# Replacements at an antibody interface with 8-oxo-dGTP diphosphatase

A histidine in a short loop between two strands marked the modelled binding site on 8-oxo-dGTP diphosphatase from a Spirochaetales bacterium. Both chains of the starting antibody Fv contacted it.

Target sequence: MDGKPLLVSCGILQHGEKILALRRKEGTELGGKWEFPGGKIEPGESPEACLIRELKEELDTEVTIGEPLDPVPHTYPHRRIVLYPFICSSPLPIESLVDHDGILWGSPENLRSLDWAEADRLVLEAYIQRRRKHQ

Starting Fv: VH: EVKLVESGGGLVQPGGSRKLSCAASGFTFSDYNMAWVRQAPGKGPEWVAFITDDGSTKYYADTVTGRFTISRENAKNTLYLEMSSLRSEDTAMYYCARFNEEEDDLFIEDYWGQGTSVTVSS VL: DVVMTQTPLSLPVSLGDQASISCRSSQSVYDFDGDNGLHWYLQKPGQSPKLLIYKASTRASGVPDRFSGSGSGTDFTLKISRVEAEDLGVYFCSQPSADTTTFGGGTKLEIK

Co-folded model of the target and the binder:
């Protein structure tokens, strides 16, 4: 009935009290919007393996994959997706960009003001809610 | 046969309001995402607003955000566009459009109604 | 901002001629699968647009095989091998993205 969703892993990379947001390049899907790093899960690939692969490709970094958040389904006008978010720790601040044109480390609350891709905004809010429960 | 019939257009003054309706038949309306697309005279079409099949998610073009509201009543097979704070650049033929869900991972506007004309002029 | 430029703006033909219509985007936009997200519509006089070609080259149901689409990246072409009277009207390309769609300004196919 409905089209098959695109399955995507994403990582909430923590360094101290800050998390990482990236801005998509103009000319790509959702260009100019902010997102968490990640990418399309390939056939036969676990969400965790996908995230490790994508973080190396996008940021030339290896991170510790931690606690998952609940999957986030979302319907864009021309695409249905499901994000699989993971809380990650980054031992060093990320400064290298491959396919993005913006990078920002900030507190989750301050990052709300960014022009997020809507699916990623839902992930940010889920992360903030998770942290409030641990406080 | 798929049929989409728009209504509610007409002449309106700048700053005015208008509510458009689109009556759907010939398919299971509640299974389909829907959109409004407009076309100014002599111009190409412009995407305006989108709503999911269950009404839970809505998107708007930047040119109309905050002024237009898309909605649907699945029990009545009807799509709506509420327009407020109308401007001369909103003058266009307004089409209701259905997305094709048979394209797997990419939705495409595959059927458009005949349109209803909105003219914003003092 | 993605801009879709169609050429020519008007294409006068005689029935039976071959016709070629171009669509160029200011930026390359691929979907997540790497497919060209470029579609073609025909708007006949007094009618709404109808889907003709999707993903650059795939004909929609019921579209005659005299219509063909080609191209990739930023440059796309629609060809009609033998123009018939029912083919007259305005042709639009469109380039959807996840949360928006950009349409070209149109090419009017008309009798010279």
């Amino acid at each position: 009935m409905d089209g098959k969703p695109l399955l995507v892993s994403c990582g909430i990379l923590q360094h101290g009290e800050k998390i990482l947001a990236l801005r998509r390049k103009e000319g790509t899907e959702l260009g100019g919007k902010w997102e968490f790093p990640g990418g399309k899960i390939e056939p036969g690939e676990s969400p965790e393996a996908c995230l490790i692969r994508e973080l190396k490709e996008e940021l030339d970094t290896e991170v510790t994959i931690g606690e998952p958040l609940d999957p986030v389904p979302h319907t864009y006008p021309h695409r249905r997706i499901v994000l699989y978010p993971f809380i990650c720790s980054s031992p060093l601040p990320i400064e290298s960009l491959v396919d993005h044109d913006g990078i920002l480390w900030g507190s989750p609350e301050n990052l709300r003001s960014l022009d997020w891709a809507e699916a990623d905004r839902l992930v940010l809010e889920a992360y903030i809610q998770r942290r409030r429960k641990h406080q | 046969e798929v049929k989409l019939v728009e209504s509610g257009g007409g002449l309106v003054q700048p700053g005015g309001s208008r509510k458009l309706s689109c009556a759907a038949s010939g398919f299971t309306f509640s299974d389909y995402n829907m959109a409004w697309v407009r076309q100014a005279p002599g111009k190409g079409p412009e995407w305006v607003a989108f709503i999911t099949d269950d009404g839970s998610t809505k998107y708007y073009a930047d040119t109309v955000t905050g002024r237009f509201t898309i909605s649907r009543e699945n029990a009545k097979n009807t799509l709506y566009l509420e327009m407020s704070s109308l401007r001369s650049e909103d003058t266009a033929m307004y089409y209701c459009a259905r997305f094709n869900e048979e394209e797997d991972d990419l939705f495409i506007e595959d059927y458009w109604g005949q349109g209803t004309s909105v003219t914003v002029s003092s | 901002d993605v801009v879709m430029t169609q050429t020519p703006l008007s294409l006068p033909v005689s029935l039976g001629d071959q016709a070629s219509i171009s669509c160029r985007s200011s930026q390359s936009v691929y979907d997540f699968d790497g497919d060209n997200g470029l579609h073609w519509y025909l708007q006949k006089p007094g009618q709404s647009p109808k889907l003709l070609i999707y993903k650059a080259s795939t004909r929609a149901s019921g579209v005659p095989d005299r219509f063909s689409g080609s191209g990739s990246g930023t440059d796309f072409t629609l060809k009609i091998s033998r123009v018939e009277a029912e083919d007259l009207g305005v042709y639009f390309c469109s380039q959807p993205s996840a949360d928006t769609t950009t349409f070209g300004g149109g090419t009017k196919l008309e009798i010279k």

All structures and binding effects, however plausible, were computed rather than measured. The prefixes H: and L: mark the antibody's heavy and light chains, target residues carry no prefix, and numbering is sequential along each chain. Each trial was built on and compared with the reference, the best design up to that point.

## 1. H:D105G and L:P96T

H:Asp105 in CDR-H3 formed a salt bridge and a backbone hydrogen bond with Arg79, while L:Pro96 in CDR-L3 rested against His78. When both replacements were introduced, predicted binding improved greatly, and the pair was carried forward. H:Gly105 made backbone-to-backbone hydrogen bonds with Lys4 and Arg80, H:Glu101 gained a salt bridge to Arg80, and L:Thr96 still met His78. Glycine may have let the backbone approach more closely, but neither replacement was tested alone.

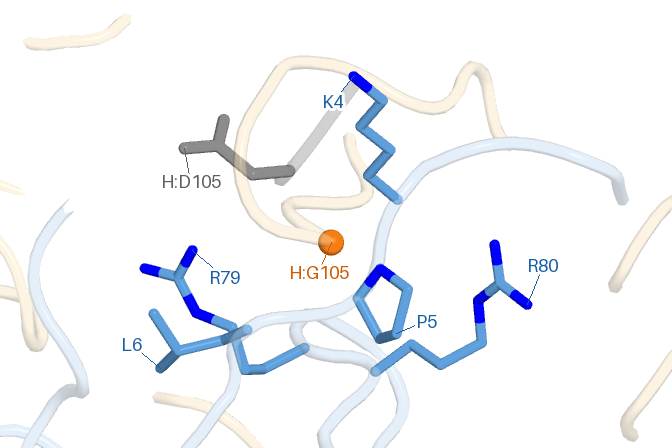
H:D105G near Lys4, Arg79 and Arg80, with the old side chain gray, the new residue orange and target residues blue. Here and below, any dashes link polar atoms that lie close in one sampled model; the text follows the consensus of the predictions, so the two can differ.

## 2. H:F99W and L:A98V

H:Phe99 in CDR-H3 touched His78. L:Ala98 in CDR-L3 lay against Glu29, Leu30 and Tyr76, its backbone hydrogen-bonded to Glu29 and His78. The predicted outcome was a loss of affinity. Tryptophan additionally reached Pro77 and valine Arg79, while L:Asp99 shifted off Leu30. Crowding by either larger residue was a possible cause.

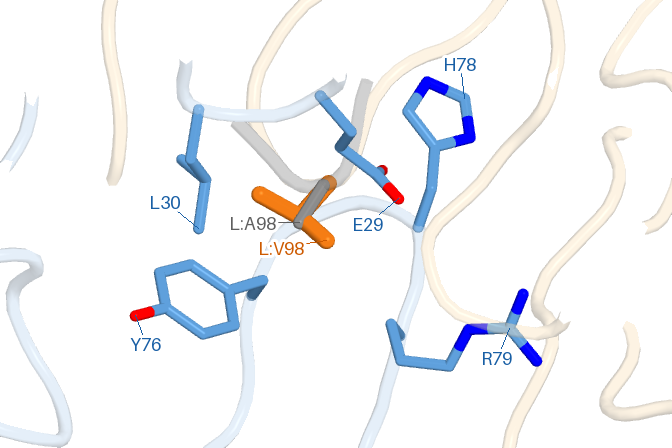
L:A98V with Glu29, Leu30, Tyr76, His78 and Arg79.

## 3. L:T96R

L:Thr96 sat against His78. Introducing arginine gave a steep decline in predicted binding. The complex could not be modelled reliably, so no contacts explained the result; a long, charged side chain may not have fitted where proline and threonine did.

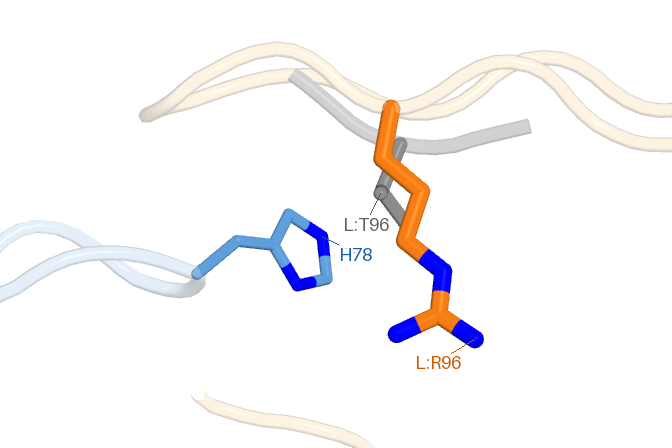
L:T96R with His78.

## 4. H:Y59V

H:Tyr59 in CDR-H2 hydrogen-bonded to His74 and leaned on Tyr76 and Pro77. When valine took its place, modelled binding was greatly weakened. Only the Pro77 contact survived, presumably because valine lacked the ring's reach and its hydroxyl.

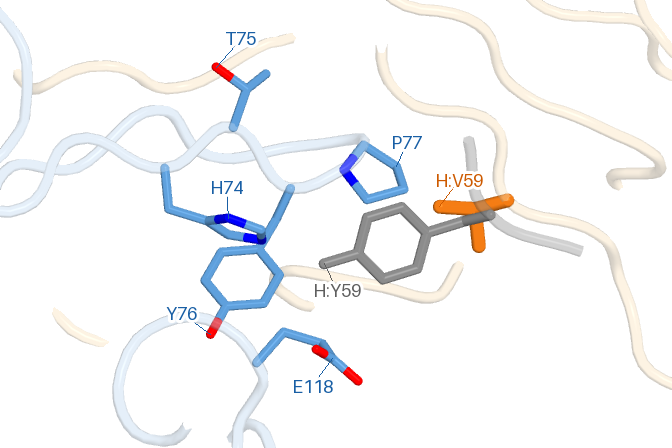
H:Y59V with His74 through Pro77 and Glu118.

## 5. H:L106F

H:Leu106 in CDR-H3 lay against Arg79. For phenylalanine, the predicted outcome was a gain of affinity, and this design became the reference. The ring only grazed His78 and Arg79, and L:Asp31 came near the like-charged Glu29, so the contacts did not explain the gain.

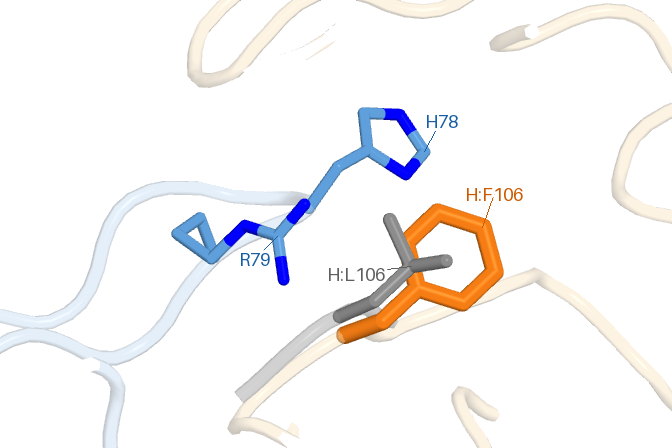
H:L106F with His78 and Arg79.

## 6. L:Y30I

L:Tyr30 in CDR-L1 made only glancing contact with Glu29. Introducing isoleucine produced no real shift in predicted binding, and tyrosine was kept. Isoleucine was similarly peripheral, suggesting that this side chain mattered little.

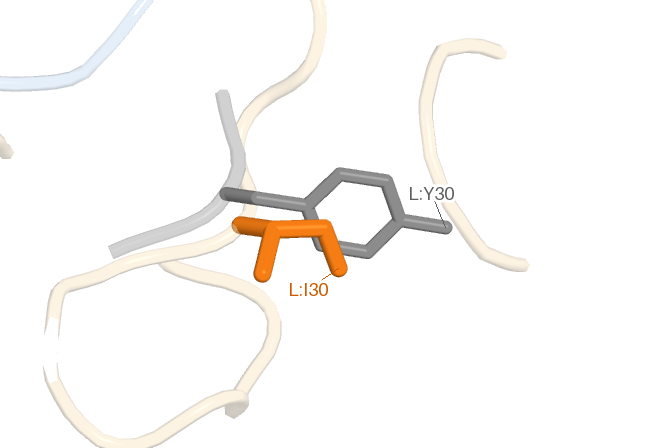
L:Y30I, with no target residue near enough to draw.

## 7. L:D99Y

L:Asp99 in CDR-L3 touched Leu30. When tyrosine was introduced, computed binding fell sharply. The new residue contacted Leu30, Lys33 and Tyr76 and hydrogen-bonded to the Glu118 backbone. However, backbone hydrogen bonds from H:Phe107 to His78 and from L:Ala98 to Glu29 disappeared. Accommodating the ring probably disturbed interactions worth more than those it added.

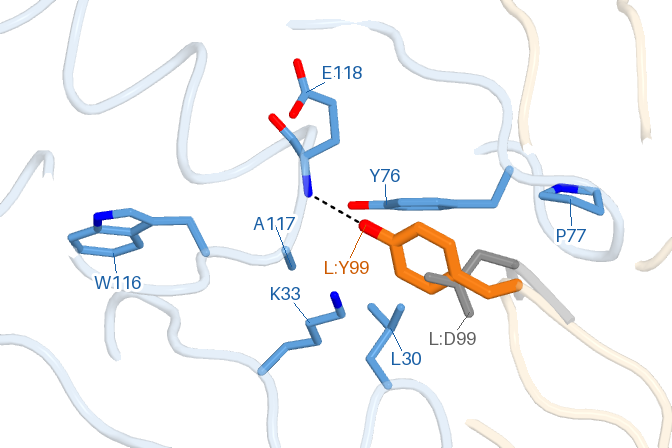
L:D99Y with Leu30, Lys33, Tyr76 and Glu118.

## 8. H:D104G

H:Asp104 in CDR-H3 hydrogen-bonded to Arg79 through its backbone. The prediction for glycine was a gain of affinity, and the replacement joined the reference. That bond persisted, while L:Gln27 gained a hydrogen bond to Glu26 and L:Ser28 to the Gly27 backbone. A more flexible heavy-chain loop may have let the light chain settle against the target.

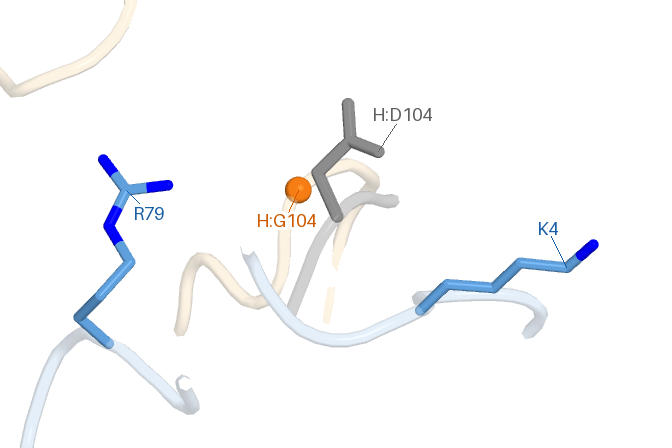
H:D104G with Lys4 and Arg79.

## 9. H:G105K and L:F32H

H:Gly105 paired with the backbones of Lys4 and Arg80. L:Phe32 in CDR-L1 nestled among Leu6, Arg24, Glu29, Leu30 and Arg79. Introducing both replacements brought a large decline in predicted binding. Lysine lost the backbone pairing and put positive charge beside Arg79, while histidine retained only Leu6. Either change could have been responsible.

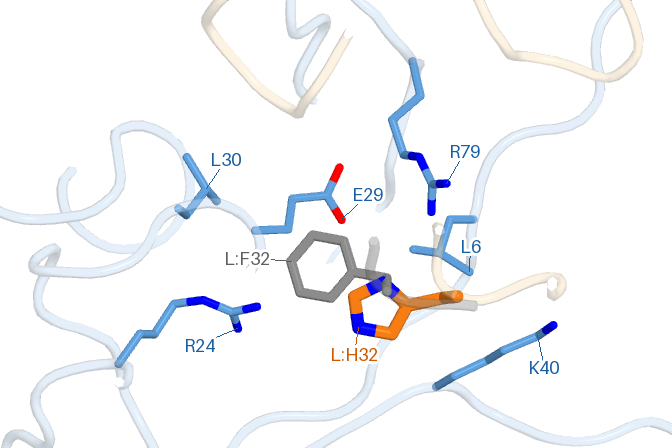
L:F32H with Leu6, Arg24, Glu29, Leu30, Lys40 and Arg79.

## 10. L:V29S

L:Val29 in CDR-L1 merely brushed Gly27. When it became serine, predicted binding was much weaker. Serine held no stable target contact, and L:Gln27, L:Ser28 and L:Tyr30 lost hydrogen bonds to Glu26, Gly27 and Glu29, respectively. The hydrophobic valine probably supported the loop shape that positioned these neighbours.

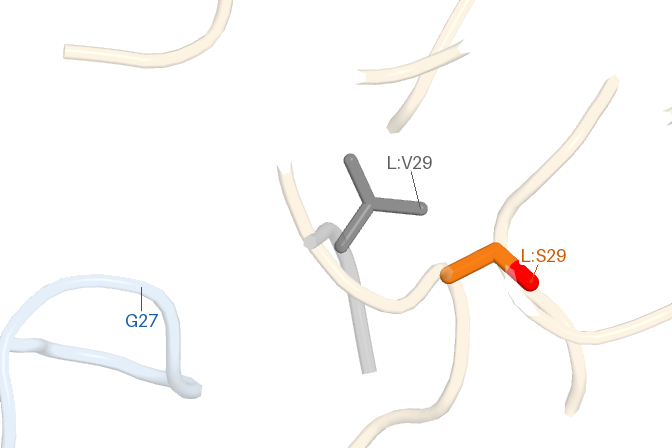
L:V29S with Gly27.

## 11. H:T57V

H:Thr57 in CDR-H2 skirted His74 and Thr75. For valine, the predicted outcome was essentially no change in affinity, and the reference stood. Valine settled against His74, but exchanging a hydroxyl for a methyl at this margin apparently counted for little.

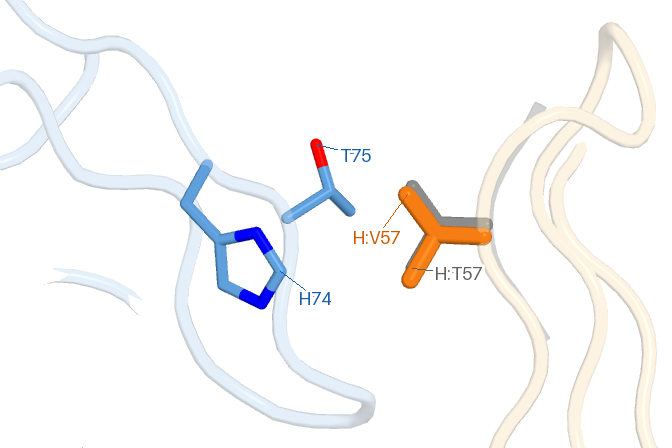
H:T57V with His74 and Thr75.

## 12. H:Y59K

H:Tyr59 hydrogen-bonded to His74 and lay along His74, Tyr76 and Pro77. Introducing lysine led to a decline in modelled binding. Lysine kept Pro77 and formed a salt bridge with Glu118 in a helix, but gave up His74 and Tyr76. The bridge may have offered partial compensation that valine could not.

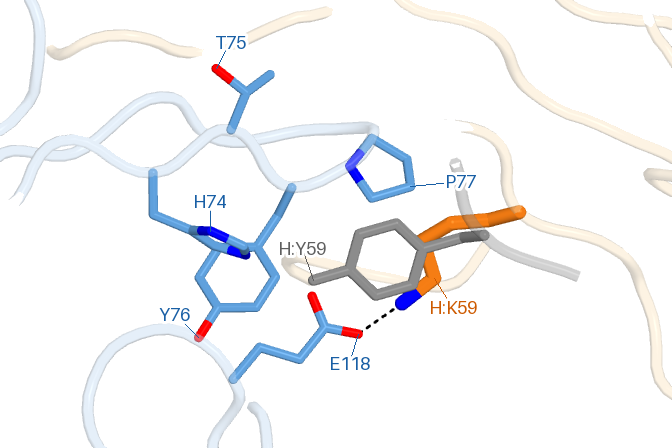
H:Y59K with His74 through Pro77 and Glu118.

## 13. H:F50I

H:Phe50 in CDR-H2 pressed against Tyr76 and Pro77. When isoleucine was introduced, predicted binding was severely weakened. Isoleucine reached only Pro77, and H:Tyr59 lost its hold on His74. The phenyl ring likely both covered Tyr76 and helped position H:Tyr59.

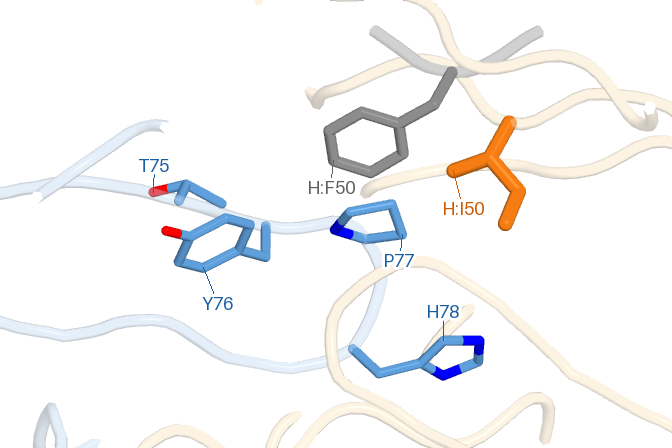
H:F50I with Thr75 through His78.

## 14. L:D31E

L:Asp31 in CDR-L1 formed a salt bridge with Arg79 while touching the like-charged Glu29. For glutamate, the prediction was a large loss of affinity. It scarcely contacted either residue, and neighbouring hydrogen bonds to Glu26, Gly27 and Glu29 were lost. With charge unchanged, the extra methylene probably spoiled the fit.

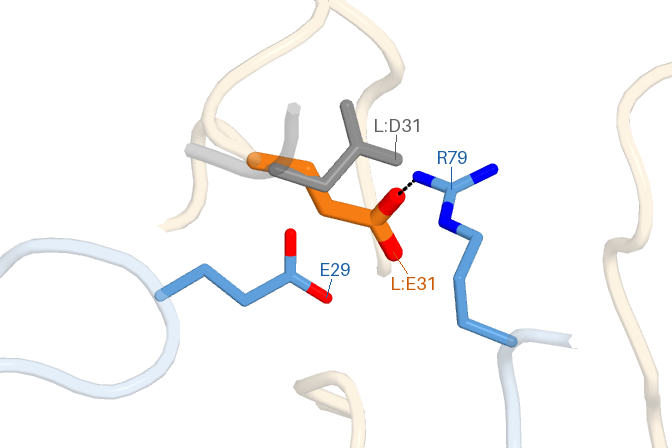
L:D31E with Glu29 and Arg79.

## 15. H:G104W

H:Gly104 made a backbone hydrogen bond to Arg79. Introducing tryptophan gave a decline in computed binding. The indole rested on Lys4, but that hydrogen bond, the H:Gly105 backbone pairing and the H:Glu101 salt bridge to Arg80 were lost. Its bulk seemed to displace the loop.

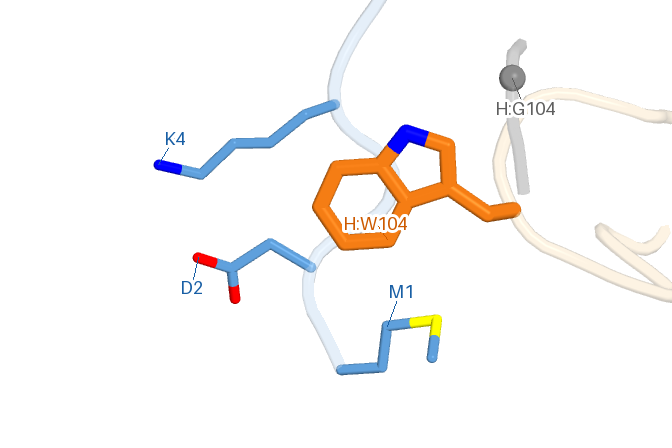
H:G104W with Met1, Asp2 and Lys4, the previous binder superimposed on the new pose.

## 16. H:N33Y

H:Asn33 in CDR-H1 only just reached Thr75. When tyrosine replaced it, predicted binding weakened. The ring contacted Met1 and Thr75, while H:Phe107 lost its packing against Thr75, Pro77 and Arg79. Tyrosine may have dislodged a more useful aromatic residue.

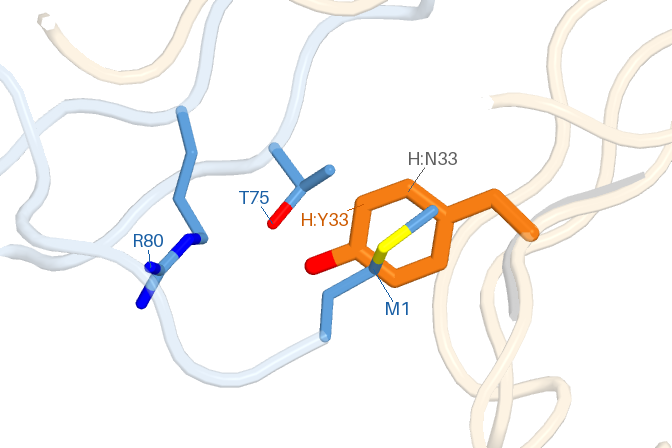
H:N33Y with Met1, Thr75 and Arg80.

## 17. L:D33T and L:S97D

L:Asp33 in CDR-L1 formed salt bridges with Lys40 and Arg79, and L:Ser97 in CDR-L3 hydrogen-bonded to the Leu30 backbone. The predicted outcome for the pair was a loss of affinity. Threonine forfeited the bridges, while aspartate kept the Leu30 bond but brought negative charge against Glu29. Lost attraction and added repulsion were both plausible causes and could not be separated.

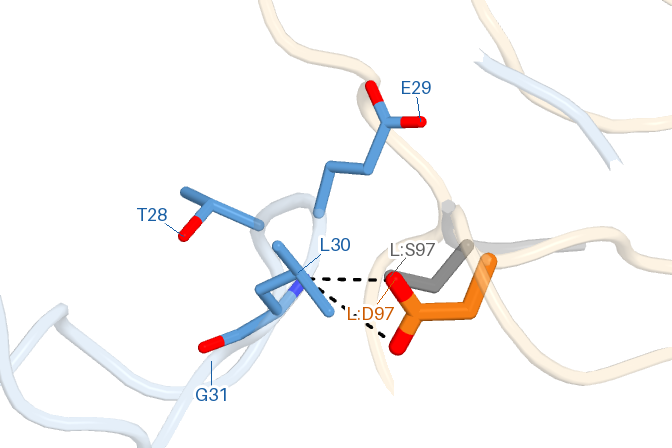
L:S97D with Thr28 through Gly31.

## Final design and predicted preferences

The best design was the reference established in trial 8, carrying H:D104G, H:D105G, H:L106F and L:P96T. Its predicted binding was far better than that of the starting Fv, and its interface was modelled with confidence.

Final Fv: VH: EVKLVESGGGLVQPGGSRKLSCAASGFTFSDYNMAWVRQAPGKGPEWVAFITDDGSTKYYADTVTGRFTISRENAKNTLYLEMSSLRSEDTAMYYCARFNEEEGGFFIEDYWGQGTSVTVSS VL: DVVMTQTPLSLPVSLGDQASISCRSSQSVYDFDGDNGLHWYLQKPGQSPKLLIYKASTRASGVPDRFSGSGSGTDFTLKISRVEAEDLGVYFCSQTSADTTTFGGGTKLEIK

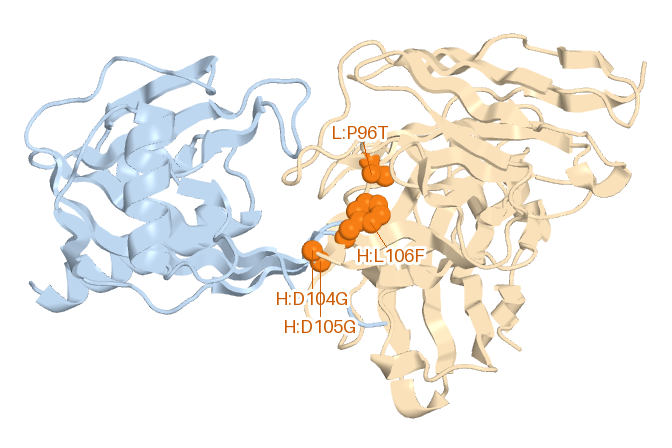
The final complex, with the target pale blue, the binder pale orange and side chains that differ from the start as orange spheres.

The predictions favored aromatic side chains along the target's His74–Arg80 segment: phenylalanine at H:50 and tyrosine at H:59, with H:Phe107, never itself replaced, lying across the His78 loop. Phenylalanine was also preferred to leucine at H:106, for unclear reasons. Backbone bonding to Lys4, Arg79 and Arg80 went best with glycine at H:104 and H:105, and compact residues at L:96 and L:98 suited His78, although the evidence for H:105 and L:98 came only from paired replacements.

On the light chain, the models favored valine at L:29 behind the contacts to Glu26–Glu29, a short acid at L:31 facing Arg79, and aspartate at L:99 beside Leu30 and Lys33. Paired trials were consistent with keeping the hydrophobic ring of L:Phe32 and the charge of L:Asp33. The predictions argued against removing the CDR-H2 rings, lengthening L:Asp31, placing arginine at L:96, or adding bulk that won new contacts at the expense of established hydrogen bonds and packing.